User: The target is the DUF922 domain-containing protein from Segetibacter, with this sequence: MKAFFIVACISTFVTHSFAQDSRIIWNDKQPLQWFDFAGPVNDTSVFDAESFAEVKFTYTFKSPTDFYFDVFANFHKNLSWYKKEYQSEALLKHEQLHFDIAGLYSKRLKAAFDNYQYSNNYKNEIQQIFNEKKIEYHLMQKQYDEETNHSLNKERQKDWEKYIHEQLNETGLQFNVVKK
The starting design is a 64-residue minibinder: MKKKSTYSWSKAYLPNDDGTLSKATKMTEYDEDGDPVYYYYFVYDDDDDDNSYSFIMAFRHRRR

Backbone model:
Amino acid sequence: MKAFFIVACISTFVTHSFAQDSRIIWNDKQPLQWFDFAGPVNDTSVFDAESFAEVKFTYTFKSPTDFYFDVFANFHKNLSWYKKEYQSEALLKHEQLHFDIAGLYSKRLKAAFDNYQYSNNYKNEIQQIFNEKKIEYHLMQKQYDEETNHSLNKERQKDWEKYIHEQLNETGLQFNVVKK
Amino acid sequence: MKKKSTYSWSKAYLPNDDGTLSKATKMTEYDEDGDPVYYYYFVYDDDDDDNSYSFIMAFRHRRR
């Protein structure tokens, strides 16, 4: 009865009209859950999980003195998947830190954009800033996987968790220190 | 010795929540054995006034 009414009431629920419903914006209060890996499972893959993390920016140019950036990291729920029989707390922590690294680089990119001084060549200059941070982000993600052996080295996993959490805190502190 | 990574590039389309597709450039990174290890998606809007850039990494894991 209730399951039948739940299905029948789907048409009466307000569907989310924003693209953000399929995405989680990185924040320090909402840890990932396996439920968030809602994408189609590839049962024939040799891989047990796949997570999609995004670093994104938009900019708004109104004038040389009214110019701002929005920068964030997203987890893509409908692209990310896992095989239910292989879920574990250790693997979830590993995937969480991939997303935390994306969060860190969204903060670092925002910091770089906040220090950007407008010029008539701004489109090329902001692309260069993005590309430099993208390279740094890419290398950190690879180093993370290499050192942790893709979640299998639990001691290196703990070291990386501590390091990234410290970096996330220091990004806020680095802003204050740089203001000397 | 240097570790060798090789790359390939392809077109991809990523689904949006509204059922439309976003164009993306997909880069695949391969290890020394020729196995794909990372996927990267560079997403841009090809409208003339698009002010958005993103970089998506896909992280793939197997037990051993």
All the structures here, and every change in binding, come from computation, not measurement. First change: p.Ile56Lys. In the starting design, the binder's Ile56 sits on strand 4 against the target's Phe52 and Glu54. Does the change disrupt the binder's predicted association with the target?

Reply: Yes, association is predicted to be disrupted, so the starting design remains the current lead. Lys56 still touches Phe52 and Glu54 and adds His76, but the modelled pose shifts. Binder Tyr38 loses its contact with Lys142 and its hydrogen bond to Asp145, and Tyr40 loses its hydrogen bond to His138. A likely reason is that a charged side chain is a poor replacement for a greasy one beside Phe52, even with Glu54 close by.

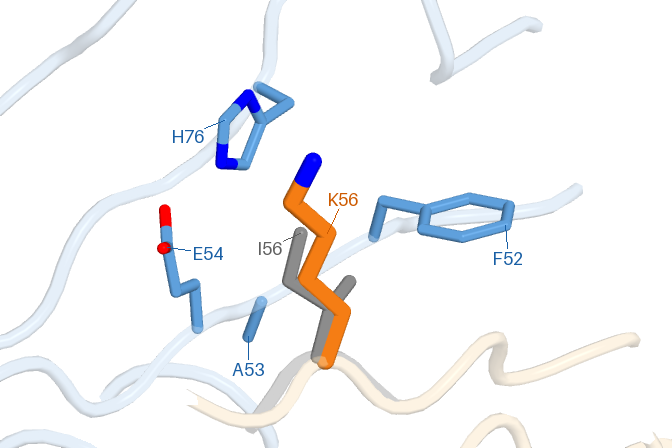
Close-up of p.Ile56Lys, with the old side chain in gray, the new one in orange, and the target's Phe52, Ala53, Glu54 and His76 in blue. The close-ups each come from a single predicted structure, whose polar contacts are dashed; a bond that most other predictions lack is treated as absent in the text.

User: Next is p.Pro15Ala/Phe59Glu, again on the starting design. Does this variant represent an improvement in predicted binding?

Reply: Binder Pro15, on strand 1, touches the target's Leu79. Phe59, on strand 4, pairs backbone to backbone with Ser51 and rests against His98 and Gln141. The prediction for the double variant is a regression, and the lead is unchanged. The model settles on no reliable placement for either new residue, so there are no new contacts to interpret. Swapping an aromatic ring for a negative charge at 59 is a plausible cause, but the two changes came together and neither can be blamed alone.

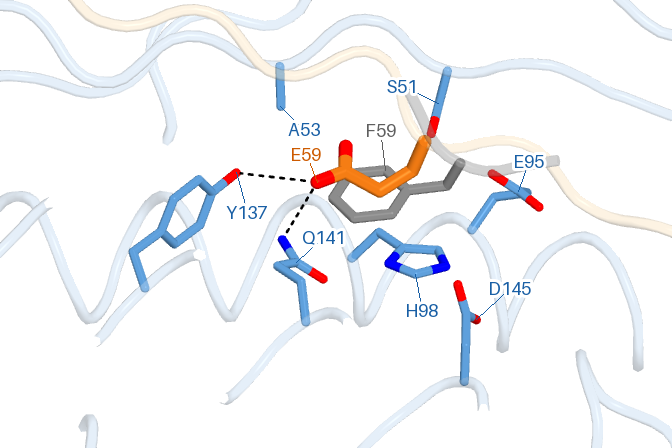
Close-up of p.Phe59Glu, showing the target's Ser51, Ala53, Glu95, His98, Tyr137, Gln141 and Asp145.

User: Is p.Tyr38Phe worth synthesizing if my goal is a design predicted to bind more tightly? Tyr38 is on strand 3 of the binder, touching the target's Lys142 and hydrogen-bonding to Asp145.

Reply: No, the prediction is weaker binding, and the starting design still leads. Phe38 keeps the contact with Lys142 but has no hydrogen bond to Asp145. Elsewhere, binder Phe55 picks up Phe130 and Met57 picks up Tyr137, which does not make up the difference in the prediction. The change removes only a hydroxyl group, so the lost hydrogen bond is the likely reason.

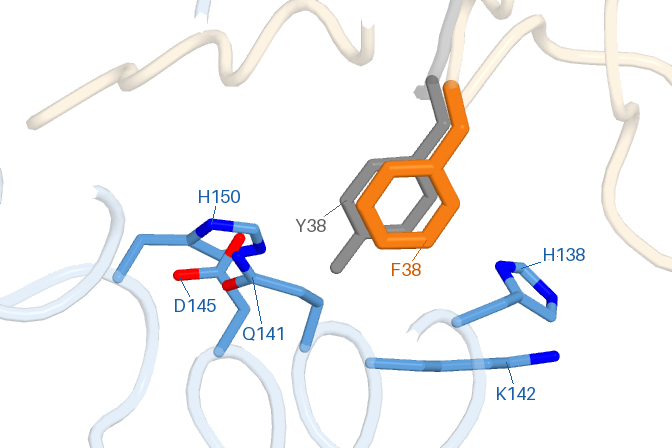
Close-up of p.Tyr38Phe, showing the target's His138, Gln141, Lys142, Asp145 and His150.

User: Any predicted binding penalty from p.Phe55Arg?

Reply: In the lead, binder Phe55 is in the middle of strand 4, paired through its backbone with the target's Val55 and resting on Lys134 and Tyr137. Yes, a penalty is predicted for the arginine, and the lead stands. The model gives no dependable position for Arg55. Putting a positive charge where the old side chain met the positively charged Lys134 probably causes repulsion.

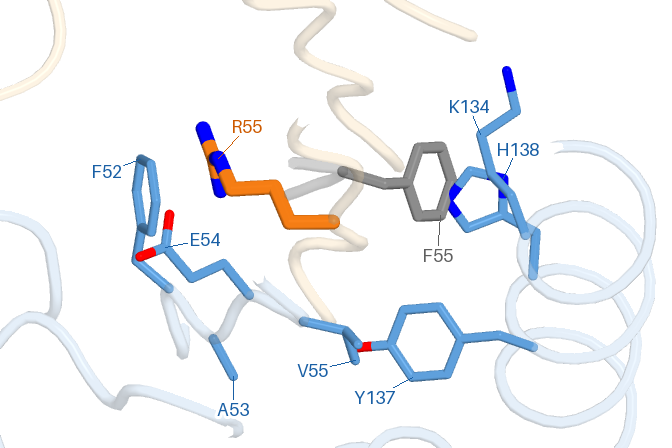
Close-up of p.Phe55Arg, showing the target's Phe52, Ala53, Glu54, Val55, Lys134, Tyr137 and His138.

User: Now p.Phe42Asn/Phe59Tyr. Phe42, on strand 3, touches the target's Lys134, and Phe59 has the contacts you described before. Is the computed association disrupted?

Reply: Yes, it comes out weaker in the prediction, and the starting design is kept. Neither Asn42 nor Tyr59 is placed with confidence. Asparagine gives up the nonpolar ring at 42, while tyrosine keeps a ring at 59 and adds a polar hydroxyl. Either could be responsible, and this pair cannot separate them.

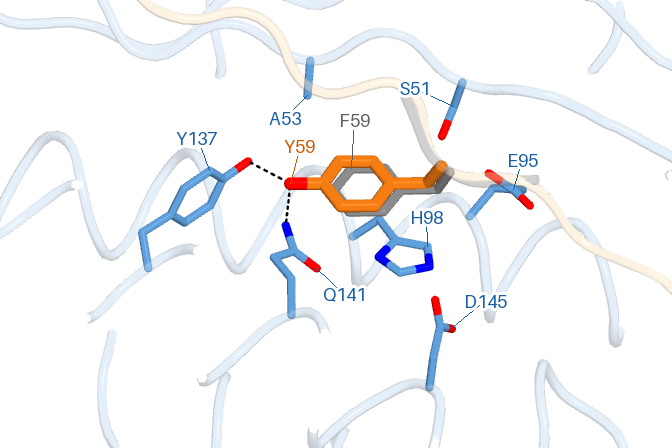
Close-up of p.Phe59Tyr, showing the target's Ser51, Ala53, Glu95, His98, Tyr137, Gln141 and Asp145.

User: Does p.Arg64Ala improve predicted binding? Arg64 is the binder's last residue, with only a marginal contact to the target's Leu152.

Reply: Neither better nor worse, according to the prediction, so the lead does not change. Ala64 has no lasting contact with the target. The arginine had little to lose, which probably explains the flat result.

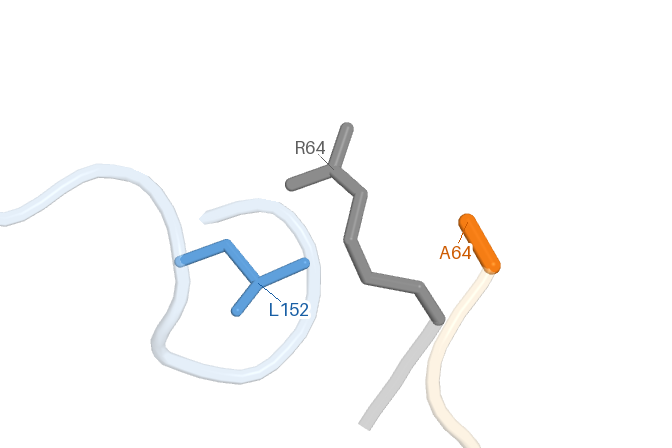
Close-up of p.Arg64Ala, showing the target's Leu152.

User: Back to position 55, this time with p.Phe55Leu. Is it worth synthesizing, going by the predicted affinity?

Reply: Phe55 is the residue paired with the target's Val55 and resting on Lys134 and Tyr137. Yes, likely worth it: binding is predicted to improve, and this variant becomes the current lead. Leu55 keeps the backbone pairing and touches the same two side chains. Binder Met57 gains Tyr137, while Tyr40 loses its hydrogen bond to His138. The contacts hardly account for the gain; perhaps a smaller nonpolar side chain simply suits this spot better.

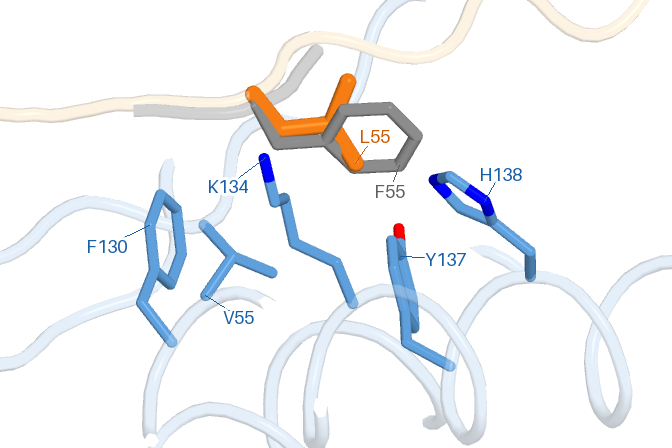
Close-up of p.Phe55Leu, showing the target's Val55, Phe130, Lys134, Tyr137 and His138.

User: On that new lead, any predicted penalty from p.Tyr38Phe/Ile56Met? Tyr38 still meets Lys142 and Asp145, and Ile56 now touches the target's Phe52, Glu54 and His76.

Reply: Yes, and a large one is predicted; the Leu55 design stays in front. Phe38 again keeps Lys142 and loses the hydrogen bond to Asp145. Met56 holds all of isoleucine's contacts and adds Leu79. There are even new hydrogen bonds, from binder Tyr40 to His138 and from His61 to His94 and Asp145. The missing Tyr38 hydroxyl probably contributes, since that change alone was predicted to hurt the starting design, but methionine's share is unknown.

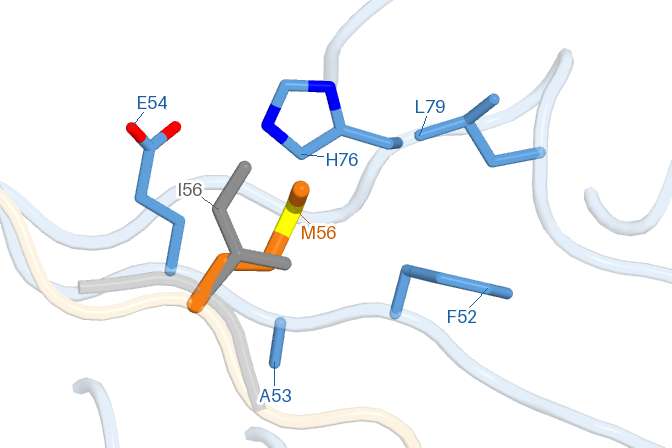
Close-up of p.Ile56Met, showing the target's Phe52, Ala53, Glu54, His76 and Leu79.

User: And p.Ile56Phe/Arg60Gln? Arg60, also on strand 4, lies against the target's Phe47 and Glu50. Is association predicted to be promoted or disrupted?

Reply: Strongly disrupted, in the prediction, and the lead is retained. Phe56 touches the same three residues as Ile56. Gln60 keeps both of arginine's contacts and gains a hydrogen bond to Glu50. Binder Asp17 forms a salt bridge with the target's Arg23, and binder Arg63 gains contact with Tyr86, while Ser54 loses Lys56. The contacts do not explain so large a loss, and the pair leaves the cause open.

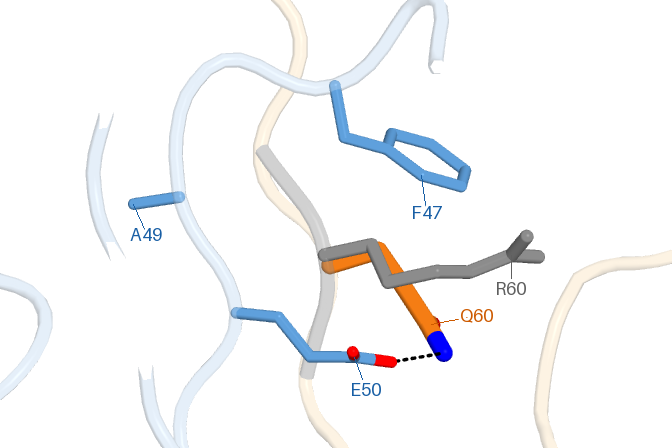
Close-up of p.Arg60Gln, showing the target's Phe47, Ala49 and Glu50.

User: Does p.Arg62Val represent a predicted improvement? Arg62 is in the loop after strand 4, against the target's Val46 and Phe47.

Reply: No, a regression is predicted, and the lead holds. Val62 still reaches Phe47 but no longer touches Val46. Valine is much shorter than arginine, so reduced reach is the likely reason.

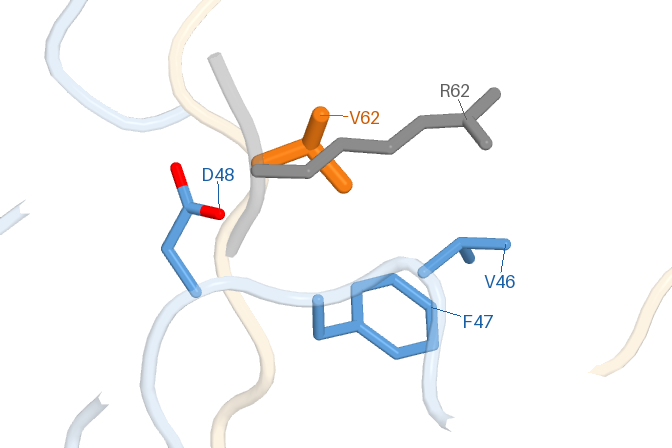
Close-up of p.Arg62Val, showing the target's Val46, Phe47 and Asp48.

User: Is p.Ile56Asp worth synthesizing? The isoleucine it replaces touches Phe52, Glu54 and His76.

Reply: No, it is predicted to bind far less well, so the lead is unchanged. Asp56 has no trustworthy modelled position. An acid placed near the target's Glu54 would probably be repelled, besides losing isoleucine's nonpolar surface.

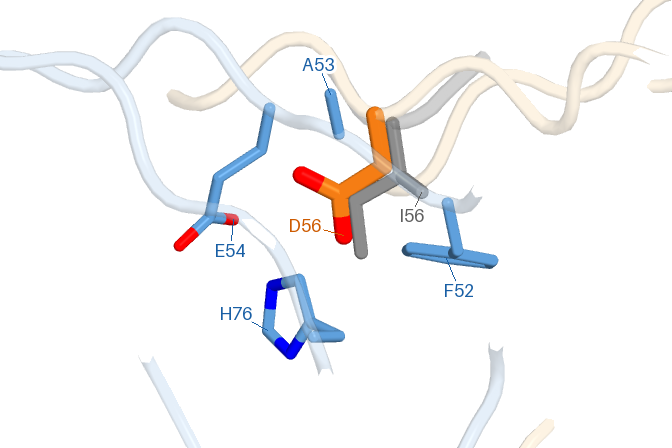
Close-up of p.Ile56Asp, showing the target's Phe52, Ala53, Glu54 and His76.

User: Any predicted binding penalty from p.Glu29Ile? Glu29, on strand 2, touches the target's Lys142 and forms a salt bridge with it.

Reply: Yes, a severe one by prediction, and the lead stays put. Ile29 has no stable contact with the target. Binder Tyr40 regains its hydrogen bond to His138, but that does not rescue the design. The likely reason is the loss of a negative charge facing a positive one.

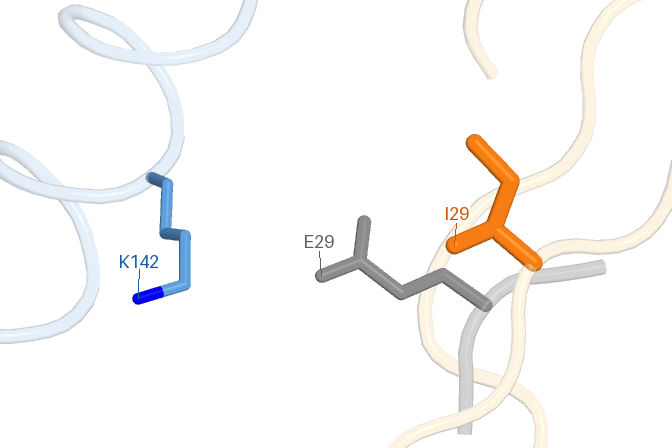
Close-up of p.Glu29Ile, showing the target's Lys142.

User: Then p.Tyr53Gln. Tyr53, on strand 4, pairs through its backbone with the target's Phe57, touches Phe57, Gln127 and Phe130, and hydrogen-bonds to Gln127. What happens to the predicted association?

Reply: It is predicted to be promoted, and this design becomes the current lead. Gln53 keeps the backbone pairing, the hydrogen bond to Gln127, and the contacts with Phe57 and Phe130. Next to it, binder Ser52 gains a hydrogen bond to the backbone of Phe57 and a contact with Thr58. One reading is that a polar amide serves Gln127 as well as the tyrosine did, without needing a large ring.

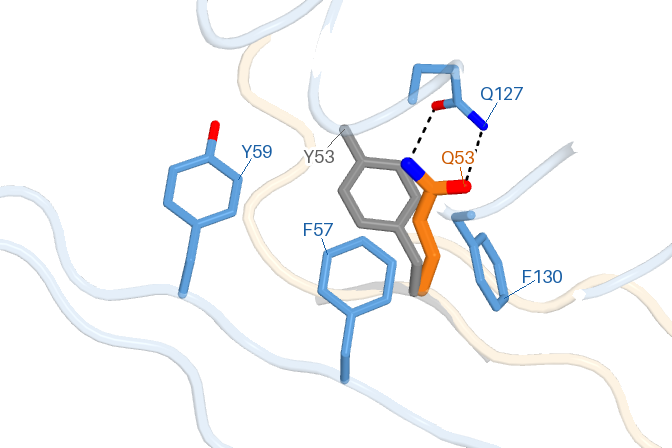
Close-up of p.Tyr53Gln, showing the target's Phe57, Tyr59, Gln127 and Phe130.

User: Is p.Leu21Gln/Phe59Asn a predicted improvement on that? Leu21, on strand 2, only grazes the target's Phe4 and Phe5, and Phe59 still lies on His98 and Gln141.

Reply: No, the prediction is a marked regression, and the Gln53 design keeps its place. Gln21 makes no steady contact. Asn59 retains the backbone pairing with Ser51 and touches His98, but loses Gln141. Binder Glu29 no longer packs against Lys142, Tyr38 loses its hydrogen bond to Asp145, and Arg62 loses Val46; a new salt bridge from Arg60 to Glu50 does not compensate. Losing the ring at 59 is the likelier cause, given how little Leu21 touched, though the pair does not prove it.

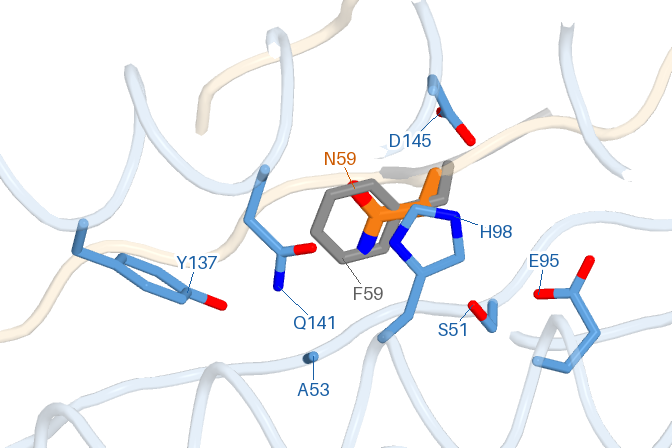
Close-up of p.Phe59Asn, showing the target's Ser51, Ala53, Glu95, His98, Tyr137, Gln141 and Asp145.

User: Is p.Asn51Pro/Ala58Val worth synthesizing? Asn51, just before strand 4, pairs through its backbone with the target's Tyr59 and touches it. Ala58, on strand 4, touches Glu50 and Phe52.

Reply: Yes, likely worth it: the double variant is predicted to bind better and becomes the current lead. Pro51 and Val58 keep their predecessors' contacts. Binder Tyr40 again hydrogen-bonds to His138, and Arg60 forms a salt bridge with Glu50. Against that, Ser52 loses its hydrogen bond to the backbone of Phe57, and His61 loses one to the backbone of His150. Valine's extra nonpolar surface near Phe52 may help, but the credit cannot be divided between the two changes.

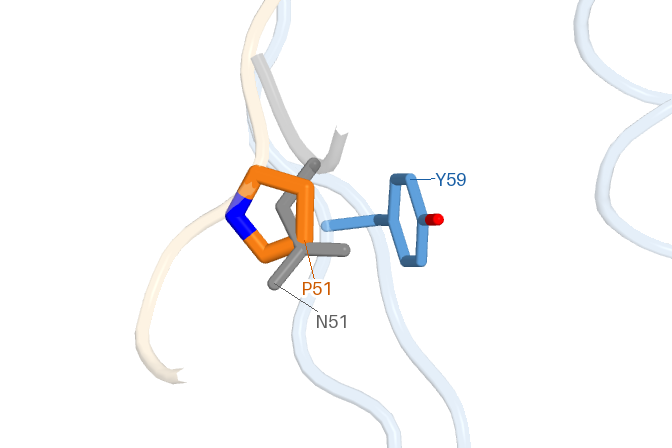
Close-up of p.Asn51Pro, showing the target's Tyr59.

User: Any predicted penalty from p.Met57Ser/Arg63Thr? Met57 pairs through its backbone with the target's Ala53 and touches Tyr137 and Gln141. Arg63 makes a backbone hydrogen bond and a salt bridge to Asp48, and touches Tyr86.

Reply: None predicted, and no bonus either, so the lead is not replaced. Ser57 keeps only the backbone pairing. Thr63 keeps the backbone hydrogen bond and exchanges the salt bridge for a side-chain hydrogen bond to Asp48. Binder Arg64 now touches Tyr86, while Ile56 loses His76. Perhaps the retained hydrogen bonding offsets the lost side-chain contacts, but the pair could also hide opposing effects.

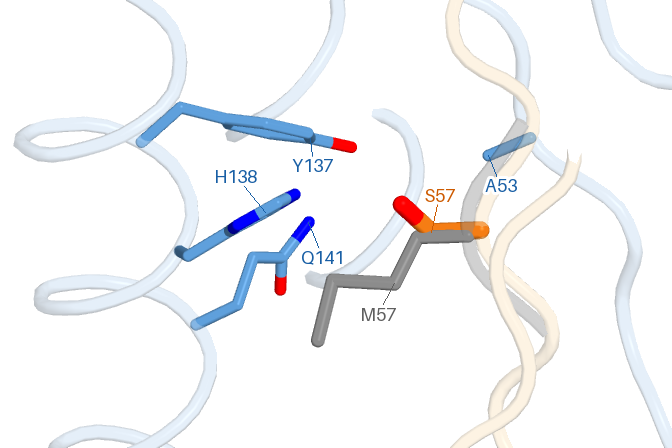
Close-up of p.Met57Ser, showing the target's Ala53, Tyr137, His138 and Gln141.

User: What about p.Pro36Ile? Pro36 is in a loop, barely within reach of the target's Phe47. Does it alter the predicted association?

Reply: No, association is predicted to be unaffected, and the lead remains. Ile36 makes no lasting contact with the target. A position this far out probably has little influence on the interface.

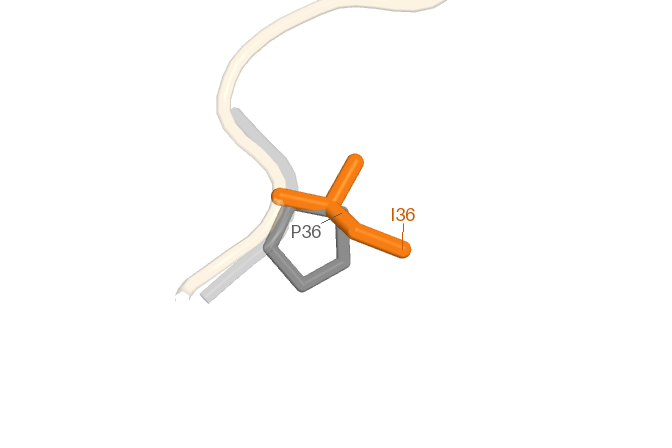
Close-up of p.Pro36Ile, with no target residue close enough to be drawn.

User: So which design comes out best?

Reply: The one carrying p.Asn51Pro/Tyr53Gln/Phe55Leu/Ala58Val, which is predicted to bind far better than the starting design. Its sequence is: MKKKSTYSWSKAYLPNDDGTLSKATKMTEYDEDGDPVYYYYFVYDDDDDDPSQSLIMVFRHRRR

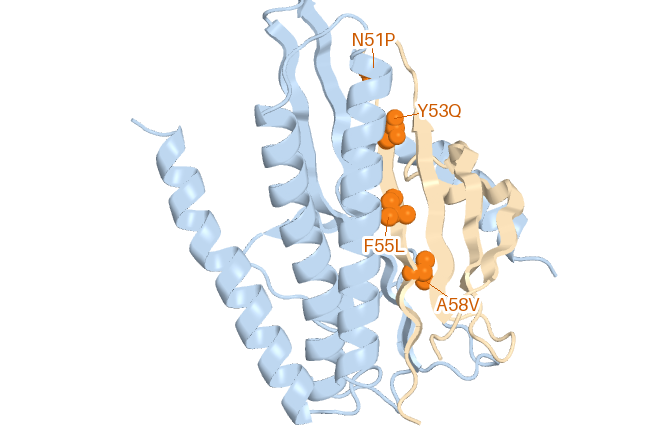
The whole final complex, with the target in pale blue, the binder in pale orange, and the side chains that differ from the start shown as orange spheres.

User: What does this target want from a binder?

Reply: The predictions favor a binder strand laid along one of the target's own strands. In the final model, binder residues 51, 53, 55, 57, 59 and 61 pair through their backbones with target residues from Tyr59 back to Asp48, and the side chains tune the fit.

At 55, near Lys134 and Tyr137, leucine is favored over phenylalanine, and arginine is disfavored. At 56, beside Phe52 and Glu54, keep isoleucine: lysine and aspartate are both predicted to hurt, and methionine and phenylalanine appeared only in pairs that did badly. At 53, glutamine is preferred to tyrosine near Gln127. Keep phenylalanine at 59, with some doubt, because every replacement there came with a second change. Proline at 51 and valine at 58 are favored as a pair.

Around the strand, the target's Lys142 calls for an acid, supplied by Glu29, and Asp145 for a hydrogen-bonding partner, supplied by the Tyr38 hydroxyl. Arg62 should stay long enough to reach Val46 and Phe47. Positions 36 and 64 look free to vary, and 57 and 63 tolerated a joint change.

Above all, the predictions favor avoiding charge at 56, positive charge near Lys134, and the loss of Glu29's negative charge. Whether any of these designs really binds is still unknown.